The target is a SWIM-type domain-containing protein from Acidobacteriota.

Target sequence: MIELKSAEQLSKAIARARAGSLFVRFVQFRQFKVENRQNGATYDVNFFVRAGRRFGHCTCKGGERGLACKHIVAAAAVQTGIAAMRRAH

Starting binder: SWEKEFKEMKKMWSEIIPGFDKVIKKFEKAFSSSVSESELENIDINSPAAKFMLDELEKELKKQ

Predicted complex (target, then binder):
């Protein structure tokens, strides 16, 4: 898992998410599944807060090494959109 | 409750992405009548709504 501290961590992941063919599925608040449509692999993405610190986790190889991956950013974008729709409630 | 979960999410992301609330408002204005929550729950990242979210998040992230 990786602590989400700054914008720099996420910038490269955004570019990769744009270039990728990802499908994002909402499971529940702060929990997603992300599929790479090119190879069919599916990964679990989770967001959580611990002792006031923010963390993201992905089960992909990069995520298991503690890197901010494109899957985390893709899930973050979708969570933002879902929050927007729920706020319009 | 959704209100509590929304507040926790907003707190979590706002510290990383200073314009997070602005991104939410822009998305709502642009897509609230054309995209449903259920569509967002199973979405291709290259769809117009998801691309919009990535673009706006990137803009706010670059402001650092």
């Amino acid at each position: 898992m990786i602590e989400l501290k700054s914008a720099e961590q996420l910038s490269k992941a955004i570019a990769r998410a744009r270039a990728g063919s990802l499908f994002v599925r909402f499971v529940q608040f702060r929990q997603f599944k992300v599929e790479n449509r090119q190879n069919g692999a599916t990964y679990d993405v989770n967001f959580f807060v611990r002792a006031g610190r923010r963390f993201g986790h992905c089960t992909c190889k990069g995520g298991e090494r503690g890197l901010a991956c494109k899957h985390i950013v893709a899930a973050a974008a979708v969570q933002t959109g879902i929050a927007a729709m729920r706020r319009a409630h | 409750s959704w209100e509590k979960e929304f507040k926790e999410m907003k707190k979590m992301w706002s510290e990383i992405i200073p314009g997070f609330d602005k991104v939410i408002k822009k998305f709502e204005k642009a897509f609230s009548s054309s995209v449903s929550e259920s569509e967002l729950e199973n979405i291709d990242i290259n769809s117009p709504a998801a691309k919009f979210m990535l673009d706006e998040l990137e803009k706010e992230l670059k402001k650092q």

All structures and outcomes described here are computed predictions, not experimental measurements.

## Design 1

The binder replacements E8K and D55H remove acidic side chains that form salt bridges with target R30 and R18, respectively. Once they are introduced, the binder is predicted to be neither tighter nor weaker. The new residues only graze those arginines, so both bridges appear dispensable. The starting binder remains the best design so far.

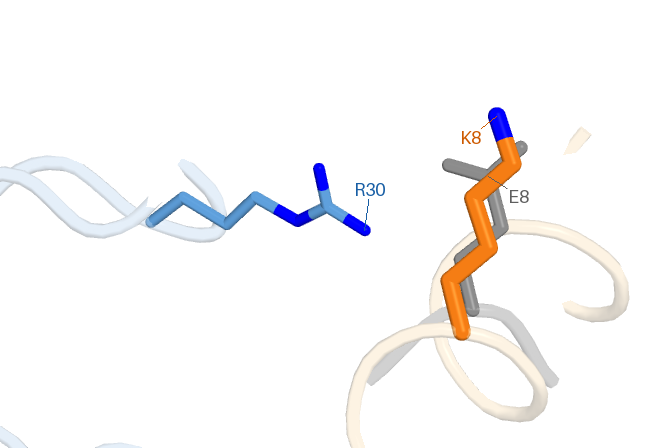
E8K beside target R30, with the old side chain gray, the new one orange and the target blue. The close-ups each come from a single predicted structure, whose polar contacts are dashed; the text goes by what most predictions agree on, which may be fewer bonds.

## Design 2

F6V shrinks a ring resting on target A83 and R87, while E58L replaces a glutamate that touches target I14 and pairs with R18. Together they make predicted binding no different, and neither is kept. Binder V6 retains target A83, and binder L58 lies against target S11 and I14. New packing may offset what is lost.

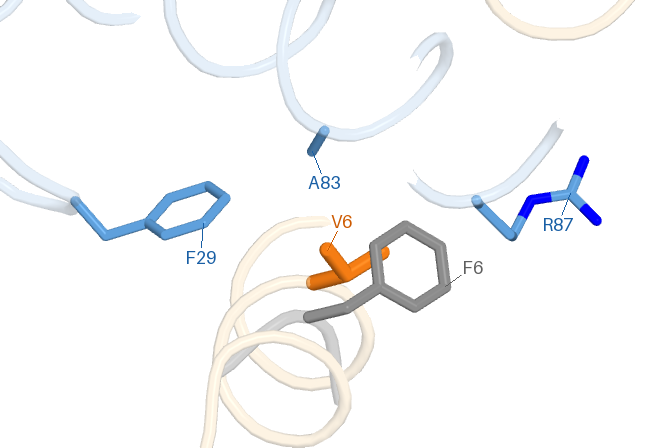
F6V with target F29, A83 and R87.

## Design 3

F27L alters a contact with target G81, A84 and M85, F31K a glancing one with M85, and E37R a residue that touches target I82 and pairs with R86. The prediction flags a possible affinity loss, and the set is dropped. Binder L27 meets target T80 and A84, while the lysine makes little contact. The new arginine sits near target R86, making repulsion a plausible contributor.

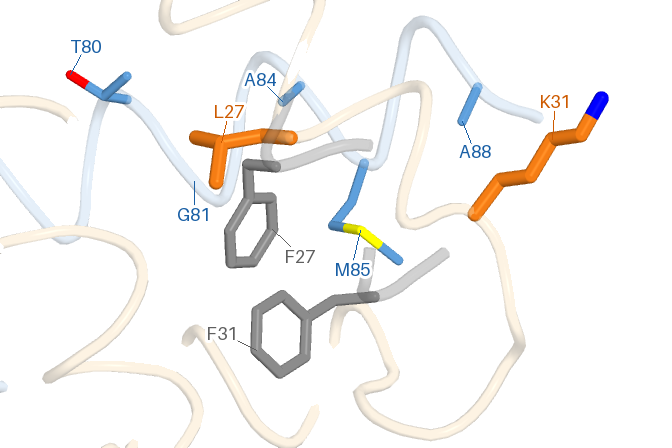
F27L and F31K with target T80, G81, A84, M85 and A88.

## Design 4

K11E changes a residue with no steady partner, I16A trims one resting on target L4, and E58L again alters the contact with target I14 and R18. With these introduced, the modelled binder becomes tighter, and all three are carried forward. The glutamate reaches target R54, the alanine K5, and the leucine S11 and I14. Exchanging positive charge for negative near R54 may help, though no replacement is tested alone.

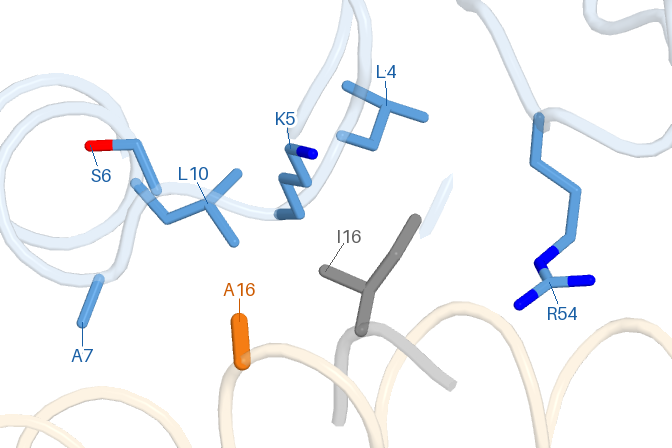
I16A with target L4, K5, S6, A7, L10 and R54.

## Design 5

E11Q changes the neighbor of target R54, F27E the ring over target G81 and M85, and S32A another contact with M85. They make predicted binding weaker and are discarded. The glutamine hydrogen-bonds to R54, but the alanine only brushes M85 and binder E27 has no steady contact. A charge probably suits this uncharged stretch of target helix poorly.

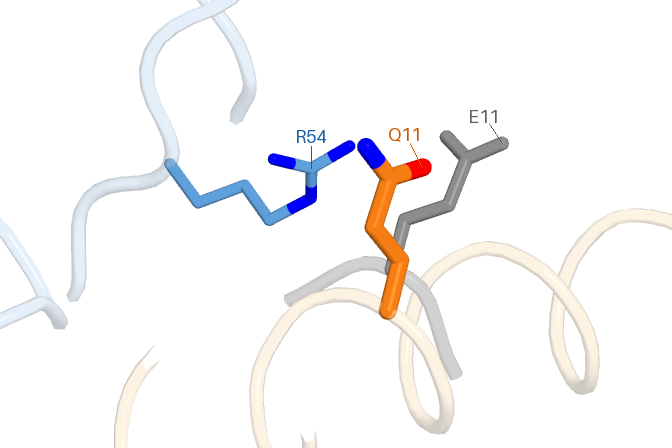
E11Q beside target R54.

## Design 6

E11S and F27L revisit the residue against target R54 and the ring over target G81 and M85. The prediction suggests no change in affinity, so design 4 remains the best design so far. The serine makes a backbone hydrogen bond with R54, and the leucine settles on target T80 and A84. Binder position 27 seems to tolerate losing its ring if it stays hydrophobic.

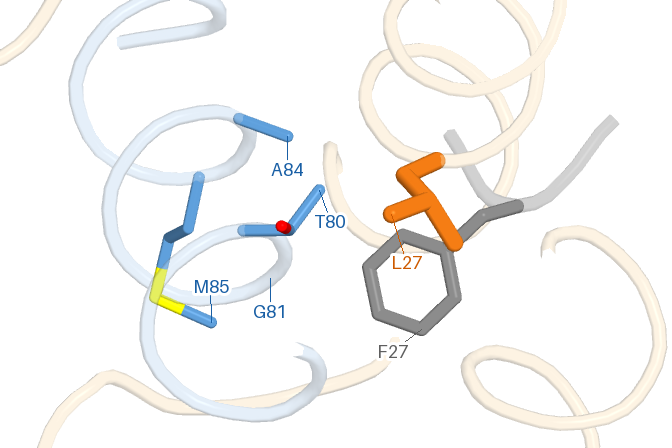
F27L with target T80, G81, A84 and M85.

## Design 7

E3R reverses a charge that just reaches target R87, and L58I reshapes the side chain against target S11 and I14. Once both are introduced, the binder is predicted to be weaker, and neither is retained. The arginine finds no steady partner, and the isoleucine keeps only I14. Branching near the backbone may fit this helical position less well, although the charge reversal could also matter.

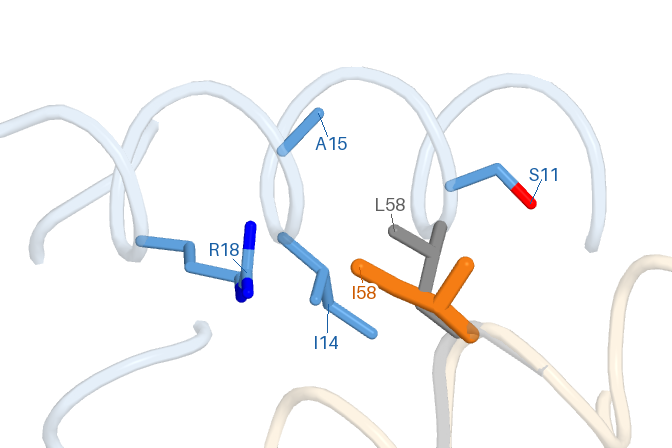
L58I with target S11, I14, A15 and R18.

## Design 8

E28Y replaces a glutamate that touches target A84 and pairs with R87, and N46T an asparagine hydrogen-bonded to the backbone of target G20. They make computed binding no different and are set aside. The tyrosine still rests on A84, while the threonine scarcely reaches G20. Neither lost polar interaction appears essential.

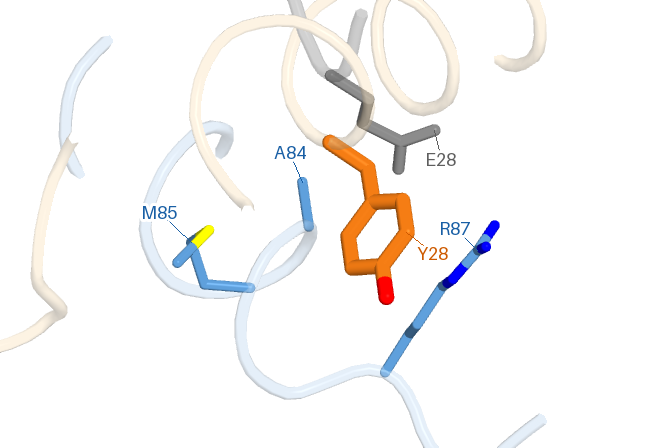
E28Y with target A84, M85 and R87.

## Design 9

W13Y replaces a tryptophan that lies on target A76 and hydrogen-bonds to T80, while L61I changes a contact with target A7 and L10. The prediction points to a possible affinity loss, and both are dropped. The tyrosine keeps A76 without the hydrogen bond, and the isoleucine shifts to target L10 and S11. The smaller ring may fill its site less well, but the two effects cannot be separated.

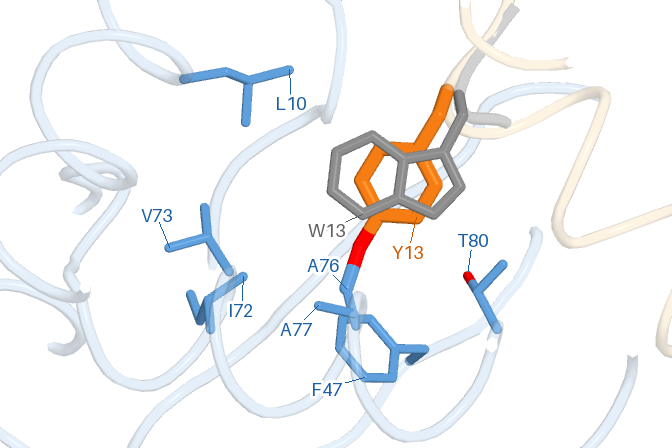
W13Y with target L10, F47, I72, V73, A76, A77 and T80.

## Design 10

E28P changes the partner of target A84 and R87, and S32N a serine against target M85. With these in place, the modelled binder becomes weaker, so design 4 stands. The proline keeps A84, and the asparagine only skims M85. Since design 8 tolerates losing the same salt bridge, proline's disturbance of the binder's second helix is a likelier cause.

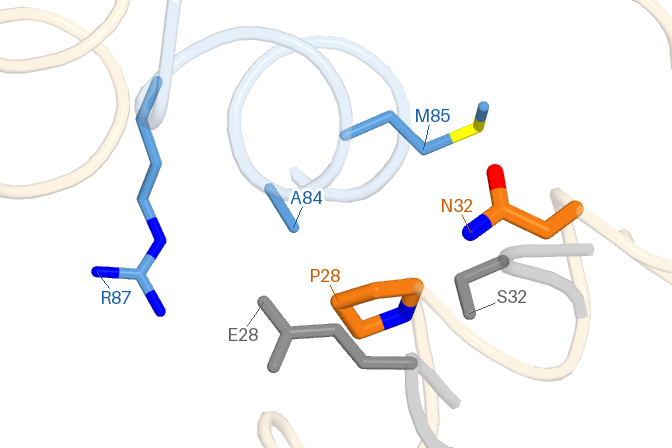
E28P and S32N with target A84, M85 and R87.

## Design 11

E37Y replaces a salt-bridge partner of target R86, and N46Y the residue hydrogen-bonded to target G20. The pair makes expected binding weaker and is not kept. Binder Y37 touches target I82 and hydrogen-bonds to R86, while binder Y46 bonds to the backbone of target A19 and G20. These contacts do not readily explain the result, though, as in design 3, a negative charge near R86 is gone.

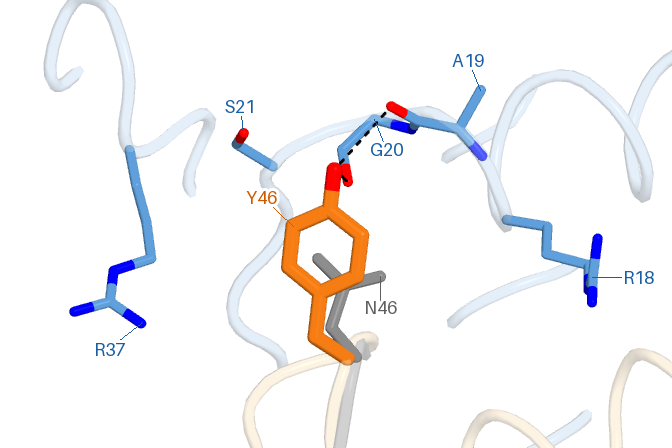
N46Y with target R18, A19, G20, S21 and R37.

## Design 12

M9L changes a contact with target A76 and Q79. E41L replaces a glutamate that pairs with target R86 and meets target F26 through both packing and a backbone hydrogen bond. The prediction flags a possible affinity gain, making this the best design so far. Binder L9 rests on target Q79 and T80, while binder L41 keeps both interactions with target F26 and adds I82. Leucine plausibly suits those two nonpolar neighbors better than a carboxylate, although M9L may share the credit.

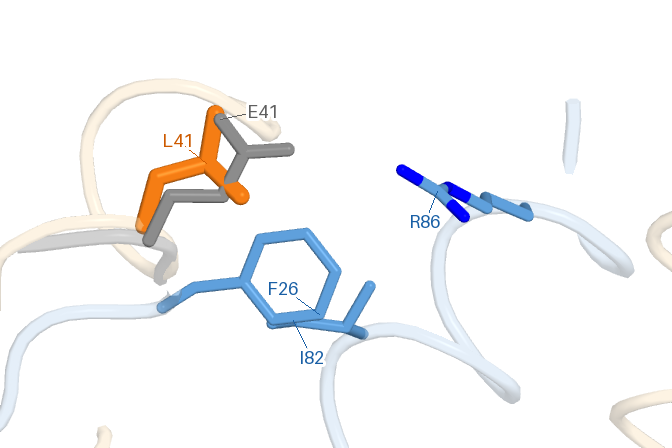
E41L with target F26, I82 and R86.

## Design 13

E11D shortens a residue that has a backbone hydrogen bond with target R54, and F31L removes a ring lying on target G81 and M85. Once they are introduced, the binder is predicted to be tighter, and both are carried forward. The aspartate preserves the hydrogen bond, while the leucine hardly reaches either neighbor. The contacts do not explain the gain.

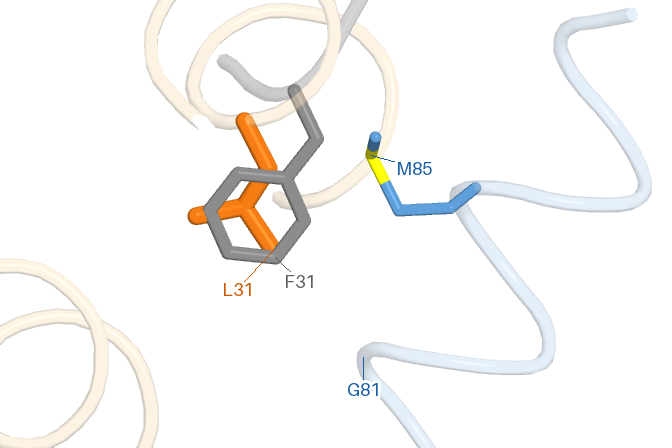
F31L with target G81 and M85.

## Design 14

E8D shortens a residue that touches target F29 and pairs with R30, while L41E restores glutamate where leucine meets target F26 and I82. They make predicted binding weaker than in design 13 and are dropped. The aspartate keeps its salt bridge but leaves F29, and the glutamate trades I82 for a bridge to target R86. That bridge apparently cannot repay the lost packing.

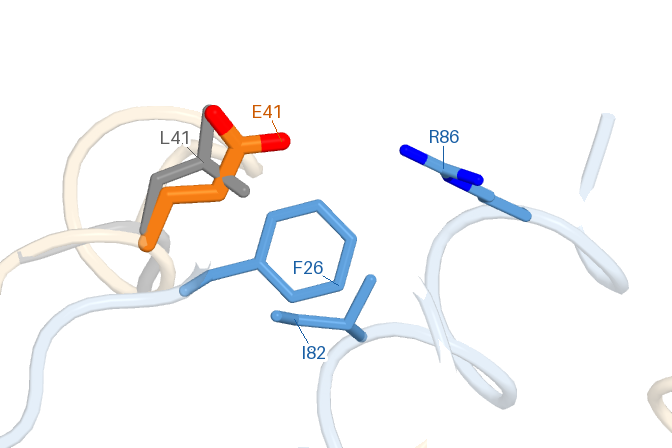
L41E with target F26, I82 and R86.

## Design 15

E8D and L41E alter those same contacts, now alongside D11E, which lengthens the residue bonded to target R54. The prediction signals a possible affinity loss, and none is retained. Binder D8 now holds both F29 and R30 on the target, and the two glutamates pair with target R54 and R86. Target I82 again loses its contact with position 41, which may outweigh the added bridges.

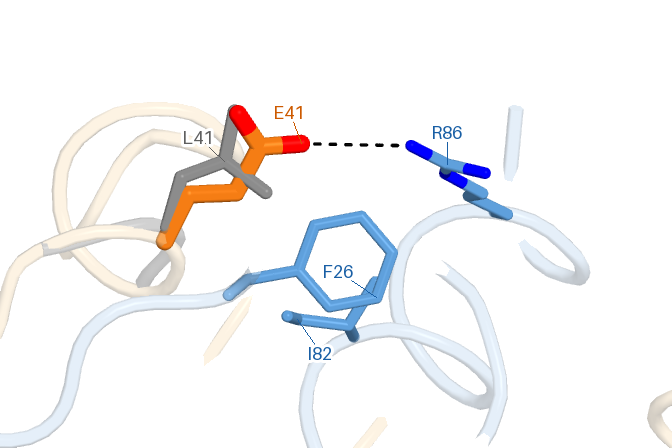
L41E beside target F26, I82 and R86.

## Design 16

D11E and L41E change the partners of target R54 and of target F26 and I82, leaving binder E8 intact. With both introduced, the modelled binder becomes weaker, and design 13 stands. The backbone hydrogen bonds persist, but binder E41 engages neither I82 nor R86 on the target. A loss therefore arises even without E8D.

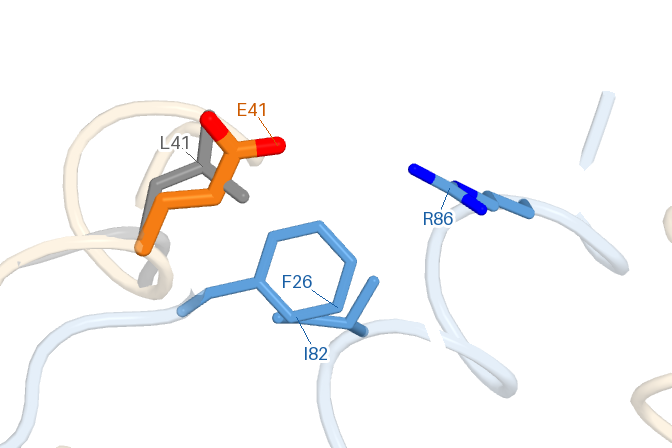
L41E near target F26, I82 and R86.

## Design 17

L31F restores a ring where leucine grazes target G81 and M85, and L41E again replaces the leucine against target F26 and I82. They make computed binding weaker and are discarded. The ring only brushes M85, and the glutamate keeps F26 without I82. L41E is common to designs 14 through 17, so it is the likeliest cause of their losses, although it is never tested alone.

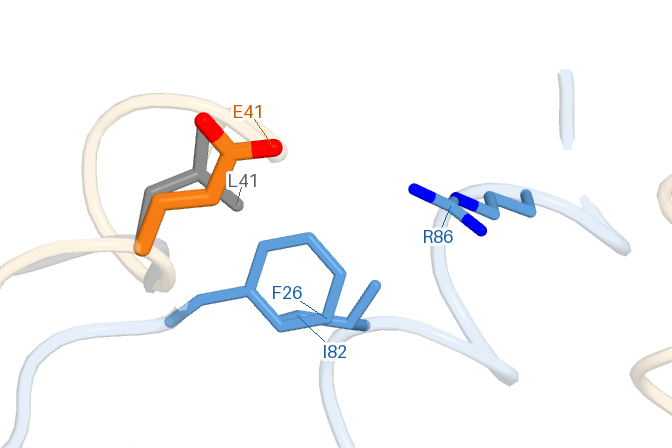
L41E alongside target F26, I82 and R86.

## What the predictions favor

Design 13 is the best overall and is predicted to bind far better than the starting binder. It carries M9L, K11D, I16A, F31L, E41L and E58L.

Final binder: SWEKEFKELKDMWSEAIPGFDKVIKKFEKALSSSVSESELLNIDINSPAAKFMLDELLKELKKQ

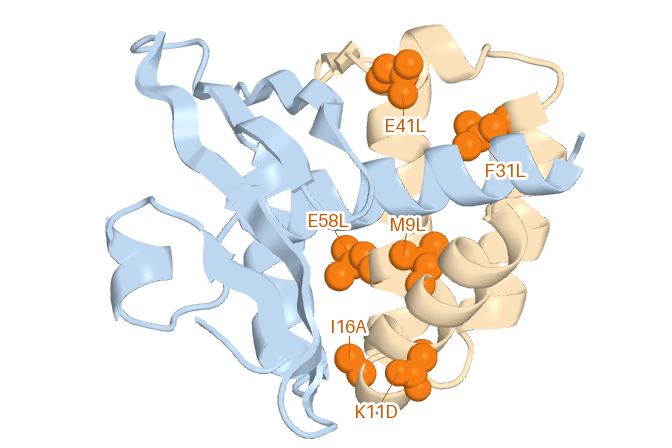
The final complex, with the target pale blue, the binder pale orange and side chains that differ from the start as orange spheres.

The predictions favor hydrophobic coverage of the target's helices, combined with backbone pairing along its strand. Binder L41, I43 and I45 hydrogen-bond to target F26, V24 and L22, respectively. The best-supported side-chain preference is leucine over glutamate at binder position 41, spanning target F26 and I82. Elsewhere on the binder, the favored designs keep a large aromatic residue at 13 near target A76, phenylalanine or leucine at 27 near target T80, and leucines at 58 and 61 against the target's first helix. Each preference is inferred from replacements made in combination.

Among the polar positions, the predictions favor an acid at binder 37 facing target R86, and the best design has aspartate at 11 beside target R54. The salt bridges from binder positions 8, 28 and 55 appear optional. The changes to avoid are charge at binder 27 or 41, positive charge facing target R86, proline in the binder's second helix, and probably isoleucine in place of leucine at 58 or 61.